# Reading a bacterial Gre-domain surface through a nanobody's mutations

The residue that gives this site its character is a histidine. It lies on a β-strand with leucines and a tyrosine for neighbors, an acidic patch to one side and a greasy proline-isoleucine loop to the other. A binder here has to satisfy oily, aromatic and charged chemistry within a small area.

The target is a bacterial protein described as "transcription elongation factor GreA/GreB C-terminal domain-containing protein", and the sequence used may be one domain of it. The binder is a nanobody. Every structure and outcome below was computed, not measured, so experiments could disagree.

Target sequence: MQTVAAVVPARARAQAKDRVELGCRVVVREARSRRAHTLTLVSPGEADPERDHISTESPLGQALLGRRLGESITIRAPIGELQYHIIEIT

Starting nanobody: QVQLVESGGRLVQTGGSLRLSCAASGDTISRYIMGWFRQAPGKEREFVAAIDPSGDVTYYADSVAGRFTISRDNAKNTVALQMNSLKPEDTAIYYCAAQRPRLPLISKIYWGQGTQVTVSS

Structure prediction before any mutation:
């Protein structure tokens, strides 16, 4: 008899990662606005900002590489210094 | 594509107040983070203030915090900057800016033409 566990949604099968690395899908939340953003770290030749595919060599990619779930990063942008919390890595 | 026109810049004395206005056209500002930047002669353009699409969250440069107030009126498609306790260091061309609410380093910024503010001693 098949259990309920066999009907796990496809996205529940994605493996959580311990650190941000090339190929990771990362969700960050801006501390003040609480807006969340999903992005994927890719090699420079695969970057596509319109699809939120961010080069590991970009300022944002460099700030995220090697970070763990729950860590924060600070980004200096034209609108000031913004703090983002890493809330998901897969 | 959103277009921005600033107004209200003029000469004021130190300690004075001034209100800048930014009128938007071509798109509604309801979906944009709106902001003000300034550029003094010989300096890089610097951030002054920003306000999120709903108006609930505001951001200010340390140099203007407590003196300047950004506001938006989505129904009139305008953004304002109330500037109090003005100092000579506030002398600059002030630019209105609009940015879609995506990560700042990957979002295009739309700029106005600027309005001159001069604060005399």
């Amino acid at each position: 008899m098949q259990t309920v566990a066999a009907v796990v949604p496809a996205r529940a099968r994605a493996q959580a990662k311990d650190r941000v690395e090339l190929g990771c899908r990362v969700v960050v939340r801006e501390a003040r606005s609480r807006r969340a953003h999903t992005l994927t770290l890719v090699s420079p030749g695969e970057a596509d900002p319109e699809r939120d595919h961010i080069s590991t060599e970009s300022p944002l990619g460099q700030a995220l590489l090697g970070r763990r779930l729950g860590e924060s990063i600070t980004i200096r942008a034209p609108i000031g210094e913004l703090q983002y919390h890493i809330i998901e890595i897969t | 594509q959103v277009q921005l026109v600033e107004s209200g810049g003029r000469l004021v004395q130190t300690g004075g107040s001034l209100r800048l206005s930014c009128a938007a056209s071509g798109d509604t500002i309801s979906r944009y983070i709106m902001g003000w930047f300034r550029q003094a002669p010989g300096k890089e353009r610097e951030f002054v203030a920003a306000i999120d699409p709903s108006g609930d969250v505001t951001y200010y440069a340390d140099s203007v915090a407590g003196r300047f107030t950004i506001s938006r009126d989505n129904a009139k498609n305008t953004v304002a900057l109330q500037m109090n306790s003005l100092k000579p260091e506030d002398t600059a061309i002030y630019y209105c800016a609009a940015q879609r609410p995506r990560l700042p380093l990957i979002s295009k910024i739309y700029w106005g033409q600027g309005t001159q503010v001069t604060v005399s001693s």

Numbering runs sequentially along each chain and does not follow an antibody scheme.

The histidine is target His37. In the starting model, binder Leu103, in CDR3, rested on it and on target Leu39, Leu60 and Tyr84. Binder Arg102 paired with the acids, target Glu50 and Asp52. Framework Phe37 and Phe47 sat against target Pro78, and CDR2 covered target Arg32. This starting design was the first running best.

## Tyr59→Phe

Tyr59, in CDR2, hydrogen-bonded to target Glu30 and lay against target Arg32 and Leu82. The mutation removed only its hydroxyl. The predicted affinity conferred by Tyr59→Phe trailed that of the running best, by a plain margin. The model gave no dependable placement for Phe59, so its contacts can't be read. The likeliest reason is that phenylalanine cannot make the hydrogen bond to Glu30.

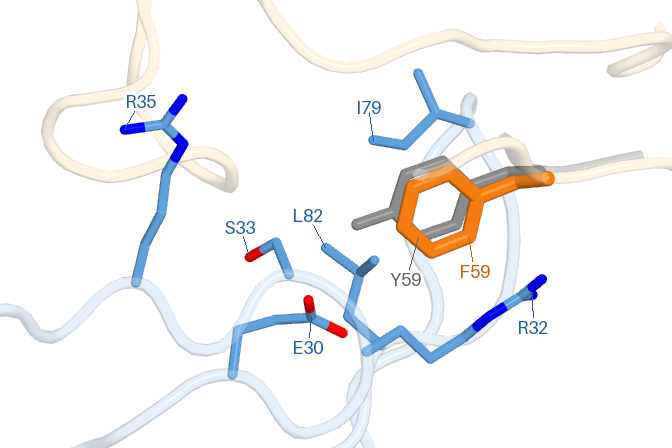
Tyr59→Phe, with the old side chain in gray, the new one in orange and target residues, including Glu30, Arg32 and Leu82, in blue. In every panel, a dashed line is a polar contact in that particular model; the description keeps to bonds found in a majority of the models.

## Gln99→Ile

Gln99, at the start of CDR3, had no steady contact with the target. Carrying Gln99→Ile, the binder was predicted to be a much stronger binder than the running best, and the mutation was carried forward. Ile99 itself only grazed target Ile79. Around it, Tyr59 now also rested on Ile79 and Arg100 formed a salt bridge with target Glu50, while Pro104 let go of target Leu82. An oily side chain probably suits the neighborhood of Ile79 better than a polar amide does.

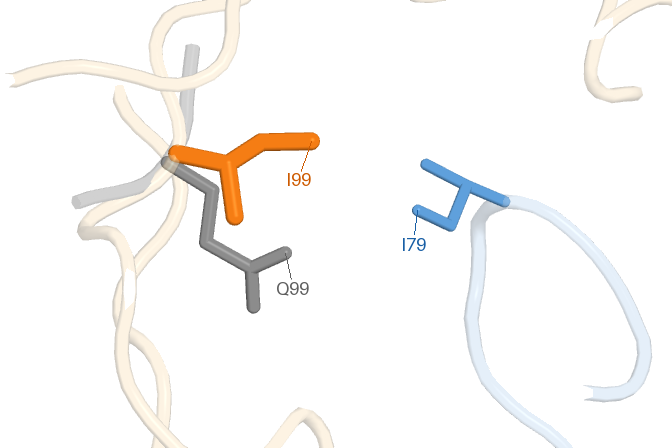
Gln99→Ile beside target Ile79.

## Val57→Thr

Val57, in CDR2, sat against target Arg32 and Ser33. Threonine is about the same size but swaps a methyl for a hydroxyl. Model output for Val57→Thr: plainly impaired binding to the target, compared with the running best. Thr57 touched the same two residues, so the contacts do not explain the loss.

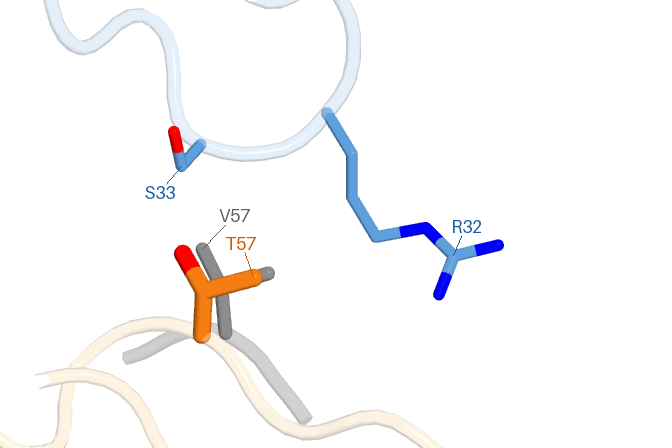
Val57→Thr beside target Arg32 and Ser33.

## Pro53→His, Arg100→Tyr, Arg102→Ile and Leu103→Ile

Pro53, in CDR2, grazed target Arg35. In CDR3, Arg100 paired with target Glu50, Arg102 with target Glu50 and Asp52, and Leu103 lay on target His37, Leu60 and Tyr84. Predicted binding strength for the variant with all four mutations seemed far lower than for the running best.

His53 gained a hydrogen bond to Arg35, but Tyr100 found no steady partner and Ile102 merely lay against target Pro49 and Glu50. Ile103 moved to target Leu39, Pro49 and Asp52. Losing both positive charges opposite the acidic patch is a probable cause, though the step cannot separate the four.

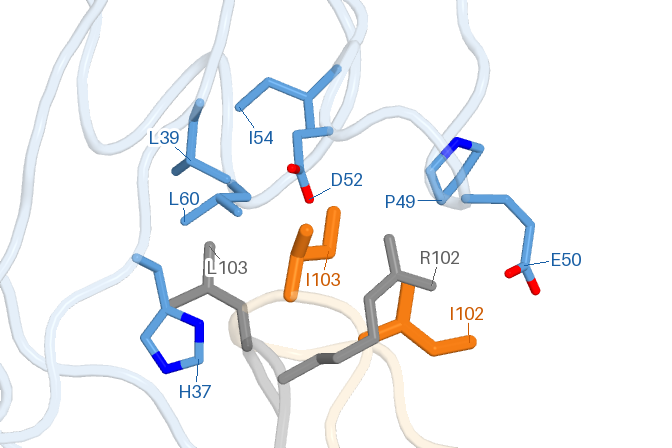
Leu103→Ile and Arg102→Ile among target residues including His37, Pro49, Glu50 and Asp52.

## Pro53→Asn, Ile99→Thr, Arg100→Trp and Ile106→Phe

Pro53 and Ile99 made only light contacts, with target Arg35 and Ile79 respectively. Arg100 held its salt bridge to target Glu50, and Ile106, further along CDR3, had no steady partner. After these four mutations, the binder was predicted to hold on to the target far more loosely than the running best did. No trustworthy arrangement emerged for the new side chains. Tryptophan cannot replace arginine's charge, which may have contributed, but the blame cannot be divided.

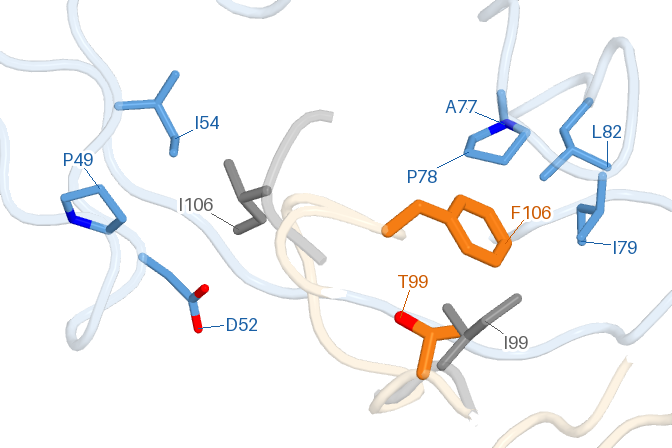
Ile106→Phe and Ile99→Thr, laid onto the earlier design's pose, near target residues including Ile54, Pro78 and Ile79.

## Ala50→Phe, Pro101→Ala, Arg102→Asn and Ile109→Leu

Ala50, in CDR2, rested on target Ile79, and Ile109, late in CDR3, on target Pro78. Pro101 brushed target Arg35 and His37, while Arg102 paired with target Glu50 and Asp52. The predicted affinity conferred by this set trailed that of the running best by a wide margin. The new contacts could not be modelled reliably. Asparagine is uncharged and cannot form Arg102's salt bridges, a plausible part of the loss among several.

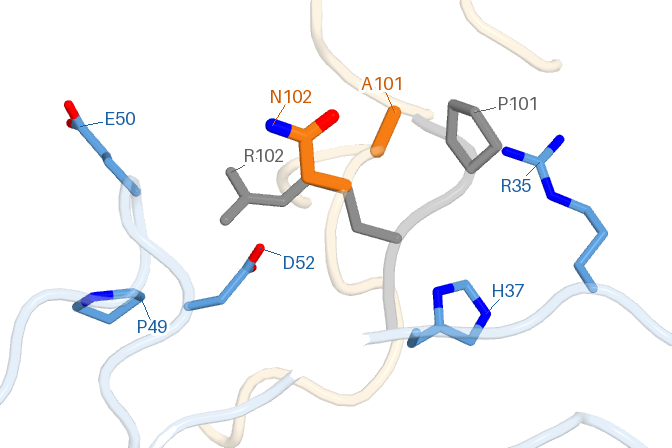
Arg102→Asn and Pro101→Ala near target Arg35, His37, Glu50 and Asp52.

## Ile33→Leu, Ala50→Gly, Leu105→Glu and Ile106→Leu

Ile33, in CDR1, grazed target Arg35, and Ala50 lay on target Ile79. Leu105 and Ile106 had no steady contacts. Carrying these four mutations, the binder was predicted to be a much weaker binder than the running best.

Several contacts were actually gained: Leu33 reached Ile79, Glu105 hydrogen-bonded to target Ser58 and to the backbone of target Leu60, and Leu106 settled on target Pro49, Asp52 and Ile54. Gly50, however, touched nothing steadily, and Arg100 lost its salt bridge to Glu50. That lost charge pairing may have outweighed the gains.

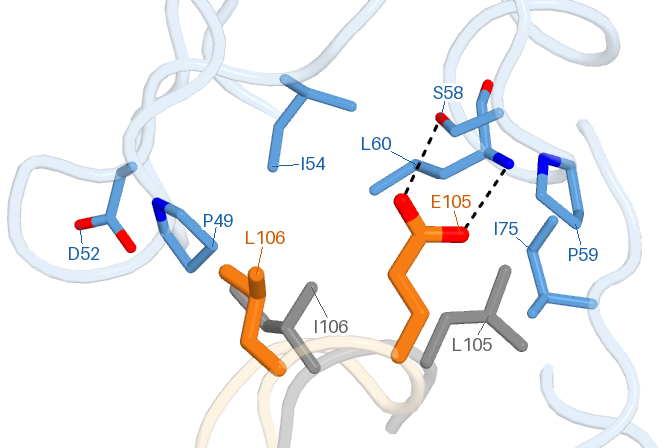
Leu105→Glu and Ile106→Leu among target residues including Pro49, Ile54, Ser58 and Leu60.

## Thr58→Met, Arg102→His, Leu103→Phe and Leu105→Asp

Thr58, in CDR2, made a backbone hydrogen bond to target Arg32. Arg102 paired with target Glu50 and Asp52, Leu103 covered target His37, Leu60 and Tyr84, and Leu105 was unengaged. Model output for the combination: strongly impaired binding to the target, relative to the running best.

Met58 kept the backbone bond, and Phe103 spread further, onto target Val28 and Leu39. Asp105 hydrogen-bonded to target Ser58 and the backbone of Leu60. His102, by contrast, only skimmed Asp52. Histidine carries a weaker charge than arginine, so the acidic patch was probably poorly answered.

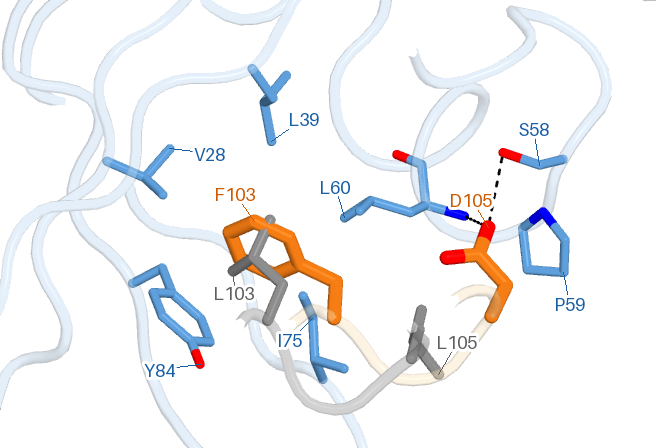
Leu103→Phe and Leu105→Asp among target residues including Val28, Ser58, Leu60 and Tyr84.

## Ile33→Gly, Asp52→Trp, Leu103→Trp and Leu105→Phe

Ile33 and binder Asp52, in CDR2, each made light contact with target Arg35. Leu103 lay on target His37, Leu60 and Tyr84, and Leu105 had no steady partner. Predicted binding strength for this variant seemed far lower than for the running best. The model did not settle the new side chains convincingly. The added aromatic bulk may have been hard to accommodate, but no single mutation can be blamed.

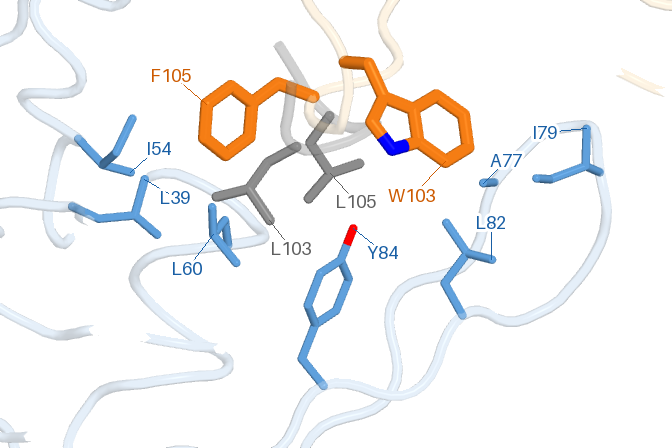
Leu103→Trp and Leu105→Phe among target residues including Leu39, Leu60, Leu82 and Tyr84.

## Tyr59→Lys

Tyr59 still hydrogen-bonded to target Glu30 and now rested on target Arg32, Ile79 and Leu82. After Tyr59→Lys, the binder was predicted to hold on to the target far more loosely than the running best did. Lys59 had no reliable modelled position. Lysine could in principle attract Glu30, but it lacks the aromatic ring and puts a positive charge near Arg32, which probably explains the large loss.

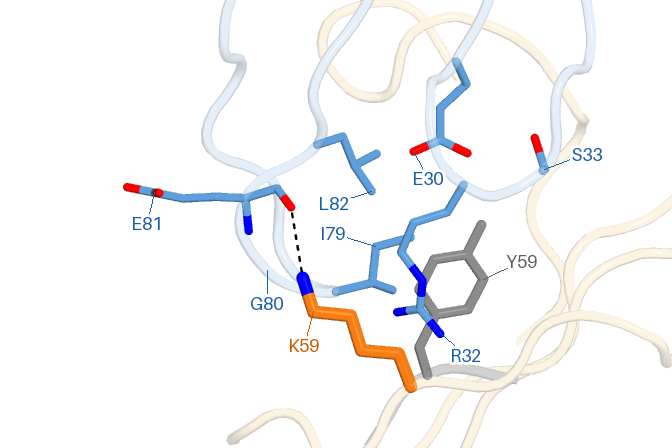
Tyr59→Lys among target residues including Glu30, Arg32, Ile79 and Leu82.

## Leu103→Ile

Leu103 lay on target His37, Leu60 and Tyr84. Isoleucine has the same size and oiliness but branches closer to the backbone. The predicted affinity conferred by Leu103→Ile plainly trailed that of the running best. Ile103 kept every one of those contacts and added target Leu39, so the contact pattern does not account for the result. A poorer fit of the branched shape is possible.

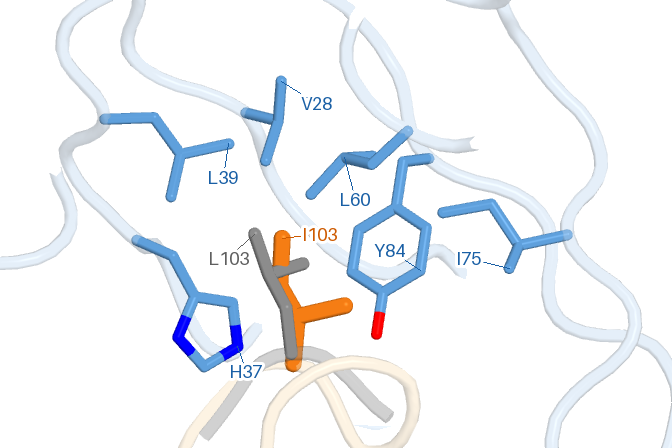
Leu103→Ile among target residues including His37, Leu39, Leu60 and Tyr84.

## Ile99→Val, Arg100→Trp, Arg102→Tyr and Ile109→Val

Ile99 grazed target Ile79, and Ile109 sat on target Pro78. Arg100 and Arg102 supplied the salt bridges to target Glu50 and Asp52. Carrying this set, the binder was predicted to be much weaker than the running best. The interface could not be modelled with assurance. Replacing both arginines with uncharged aromatics probably left the acids unpaired, although the two valines changed in the same step.

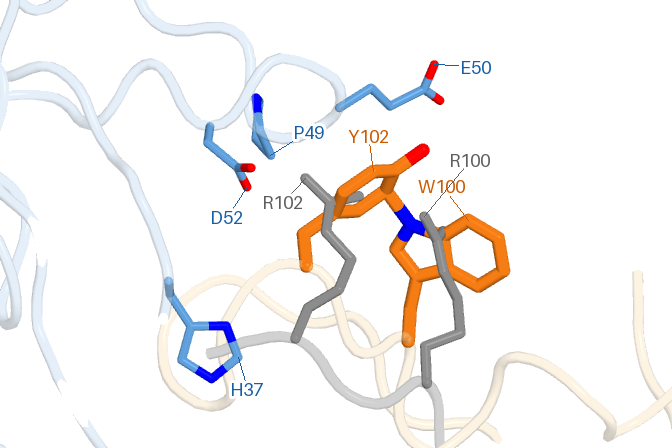
Arg102→Tyr and Arg100→Trp near target His37, Pro49, Glu50 and Asp52.

## Val57→Thr, Pro101→Ala, Leu103→Pro and Ile106→Phe

Val57 lay on target Arg32 and Ser33, and Pro101 brushed target Arg35 and His37. Leu103 covered target His37, Leu60 and Tyr84, and Ile106 was unengaged. Model output for the four together: strongly impaired binding to the target, against the running best.

The whole binder shifted. Thr57 kept its contacts and Ala101 had none that were steady. Pro103 stayed on His37, with a backbone hydrogen bond to it, but left Leu60 and Tyr84. Phe106 spread over target Ala77, Pro78, Ile79 and Leu82. Its bulk may have helped drive the shift, but this step cannot isolate it.

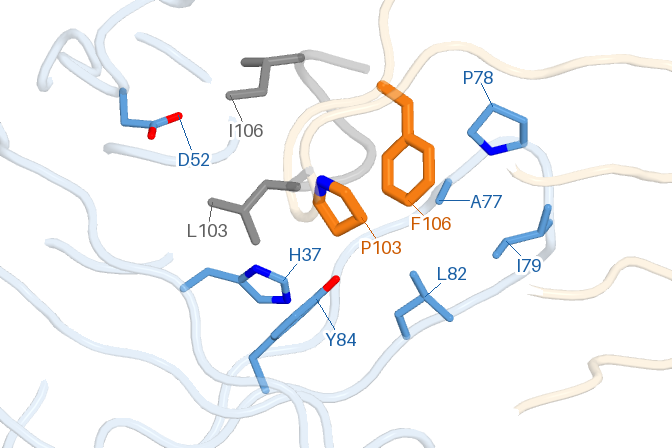
Leu103→Pro and Ile106→Phe among target residues including His37, Pro78, Ile79 and Tyr84.

## Asp52→Tyr, Val57→Gln, Tyr59→Phe and Leu105→Ile

Binder Asp52 grazed target Arg35, and Val57 rested on target Arg32 and Ser33. Tyr59 bonded to target Glu30 and lay on Arg32, Ile79 and Leu82, while Leu105 was free. Predicted binding strength for the variant seemed far lower than for the running best. Its contacts were not modelled dependably. Losing the Tyr59 hydroxyl probably hurt, as it seemed to when changed alone, but the remaining share is unassigned.

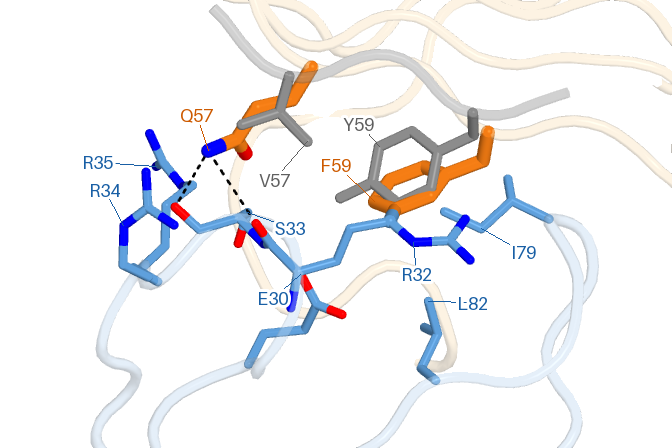
Tyr59→Phe and Val57→Gln among target residues including Glu30, Arg32, Ser33 and Leu82.

## Pro101→Glu

Pro101 made light contact with target Arg35 and His37. After Pro101→Glu, the binder was predicted to hold on to the target more loosely than the running best did, by a plain margin. Glu101 touched the same residues just as lightly. A negative charge near Arg35 might have been expected to help, so the contacts leave this result unexplained.

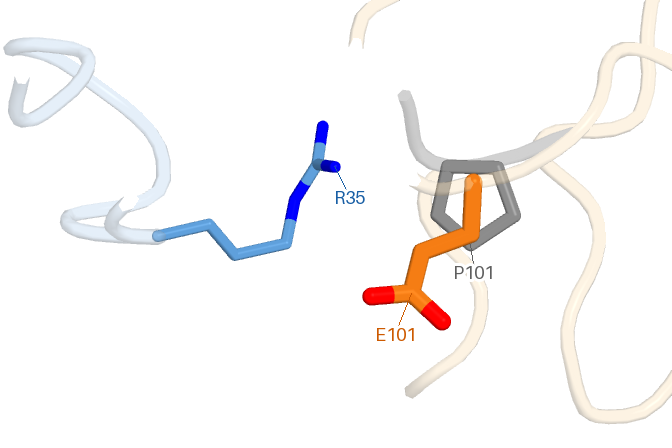
Pro101→Glu beside target Arg35.

## Ile99→Tyr

Ile99 only grazed target Ile79. The predicted affinity conferred by Ile99→Tyr trailed that of the running best by a wide margin. Tyr99 rested more fully on Ile79, and Pro104 regained target Leu82, but Arg100 lost its salt bridge to target Glu50. The larger ring probably disturbed its surroundings at a cost greater than its own added contact.

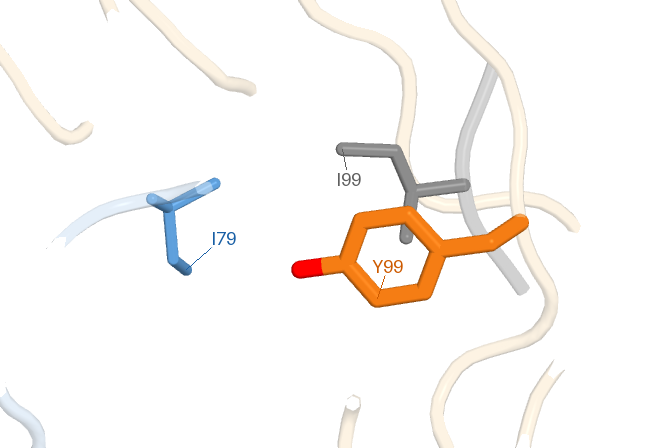
Ile99→Tyr beside target Ile79.

## Arg31→Asn

Arg31, in CDR1, had no steady contact with the target. Carrying Arg31→Asn, the binder was predicted to be plainly stronger than the running best, and Asn31 was carried forward alongside Ile99. Asn31 made no steady contact either, so the interface offers no explanation.

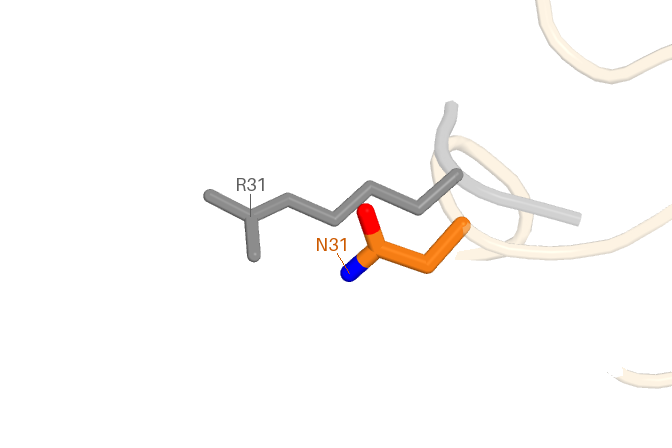
Arg31→Asn, with no target residue close enough to be drawn.

## Val57→Thr, with Asn31 in place

In the new running best, Val57 rested on target Arg32 alone. Model output for Val57→Thr: strongly impaired binding to the target. Thr57 touched both Arg32 and Ser33, while Leu103 lost a backbone hydrogen bond to target His37. That lost bond is the only visible clue, and a thin one.

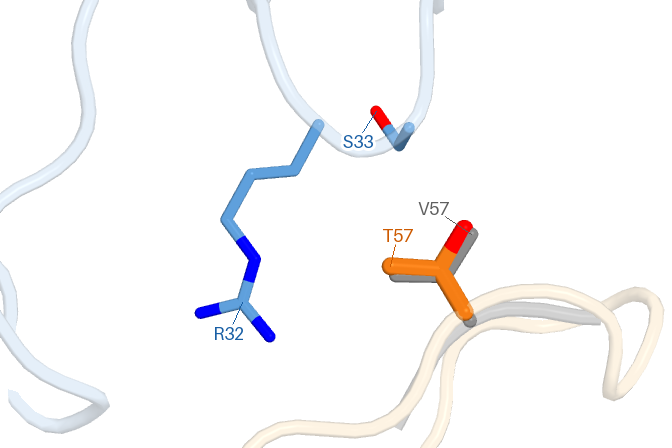
Val57→Thr beside target Arg32 and Ser33.

## Val57→Thr, Leu103→Pro, Pro104→Ala and Ile109→Val

Val57 sat on target Arg32 and Ile109 on target Pro78. Leu103 made its backbone hydrogen bond to target His37 and covered His37, Leu60, Ile75 and Tyr84. Pro104 lay on target Leu39, Pro49, Asp52 and Ile54. Predicted binding strength for the combined variant seemed plainly higher than for the running best, and all four mutations were kept.

Thr57 and Val109 held their predecessors' contacts. Pro103 retained only His37 and Tyr84, and Ala104 only Pro49. Ile106 gained target Leu82, while Tyr59 lost its hydrogen bond to Glu30. With so much contact given up, the list does not explain the gain. The smaller side chains may simply fit together better.

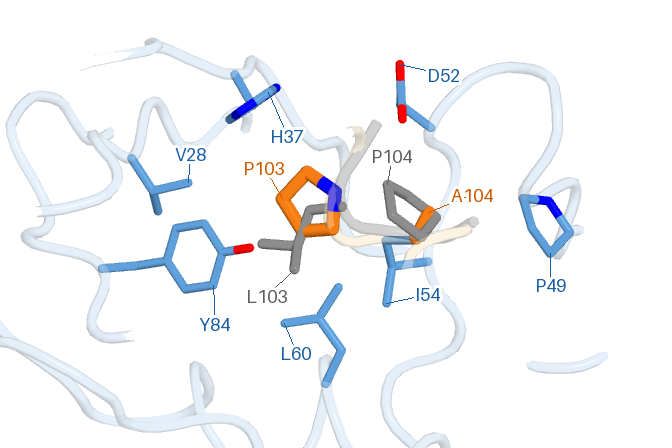
Leu103→Pro and Pro104→Ala among target residues including His37, Pro49, Ile54 and Tyr84.

## The final design

This last variant was the overall best, with a large predicted improvement over the starting nanobody. It carries Arg31→Asn, Val57→Thr, Gln99→Ile, Leu103→Pro, Pro104→Ala and Ile109→Val.

Final nanobody: QVQLVESGGRLVQTGGSLRLSCAASGDTISNYIMGWFRQAPGKEREFVAAIDPSGDTTYYADSVAGRFTISRDNAKNTVALQMNSLKPEDTAIYYCAAIRPRPALISKVYWGQGTQVTVSS

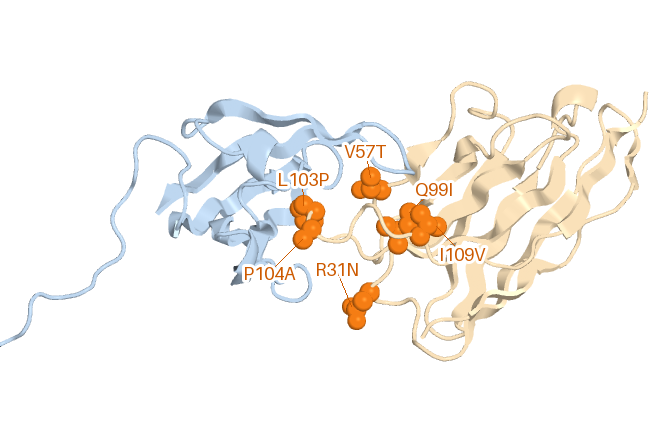
The whole final complex, with the target in pale blue, the binder in pale orange and the side chains that differ from the start as orange spheres.

## What this target wants from a binder

The predictions favor positive charge opposite the acidic patch. In the final model, Arg100 pairs with target Glu50, and Arg102 with target Asp52 and the backbone of Glu50. Every variant that replaced either arginine was predicted to be far worse, though always with other mutations alongside. Binder Asp52 offers the reverse pairing, with target Arg35.

Position 59 favors tyrosine. Phenylalanine and lysine each lost ground alone. The hydroxyl seems useful, yet the final model lacks the bond to Glu30, so the ring's contact with target Arg32 and Ile79 probably matters too.

Near target Ile79 and Pro78, the predictions favor modest, oily side chains. At position 99, isoleucine clearly beat both glutamine and tyrosine. Ala50 and a small branched residue at 109 also suit this region, with less certainty, because their alternatives were only tested in groups.

Around His37, context rules. Leucine beat isoleucine at position 103, yet proline there belonged to both a failed set and the final one. Thr57 likewise lost twice alone and then featured in the final gain. Such residues are best judged together with their neighbors.

The predictions advise against giving up the arginines, putting a large aromatic at position 99, or replacing Pro101 with glutamate. Bulky aromatics elsewhere in CDR3 also fared badly, though only in mixed sets. Nor is a longer list of contacts a reliable guide: several variants gained contacts and were still predicted to bind less well.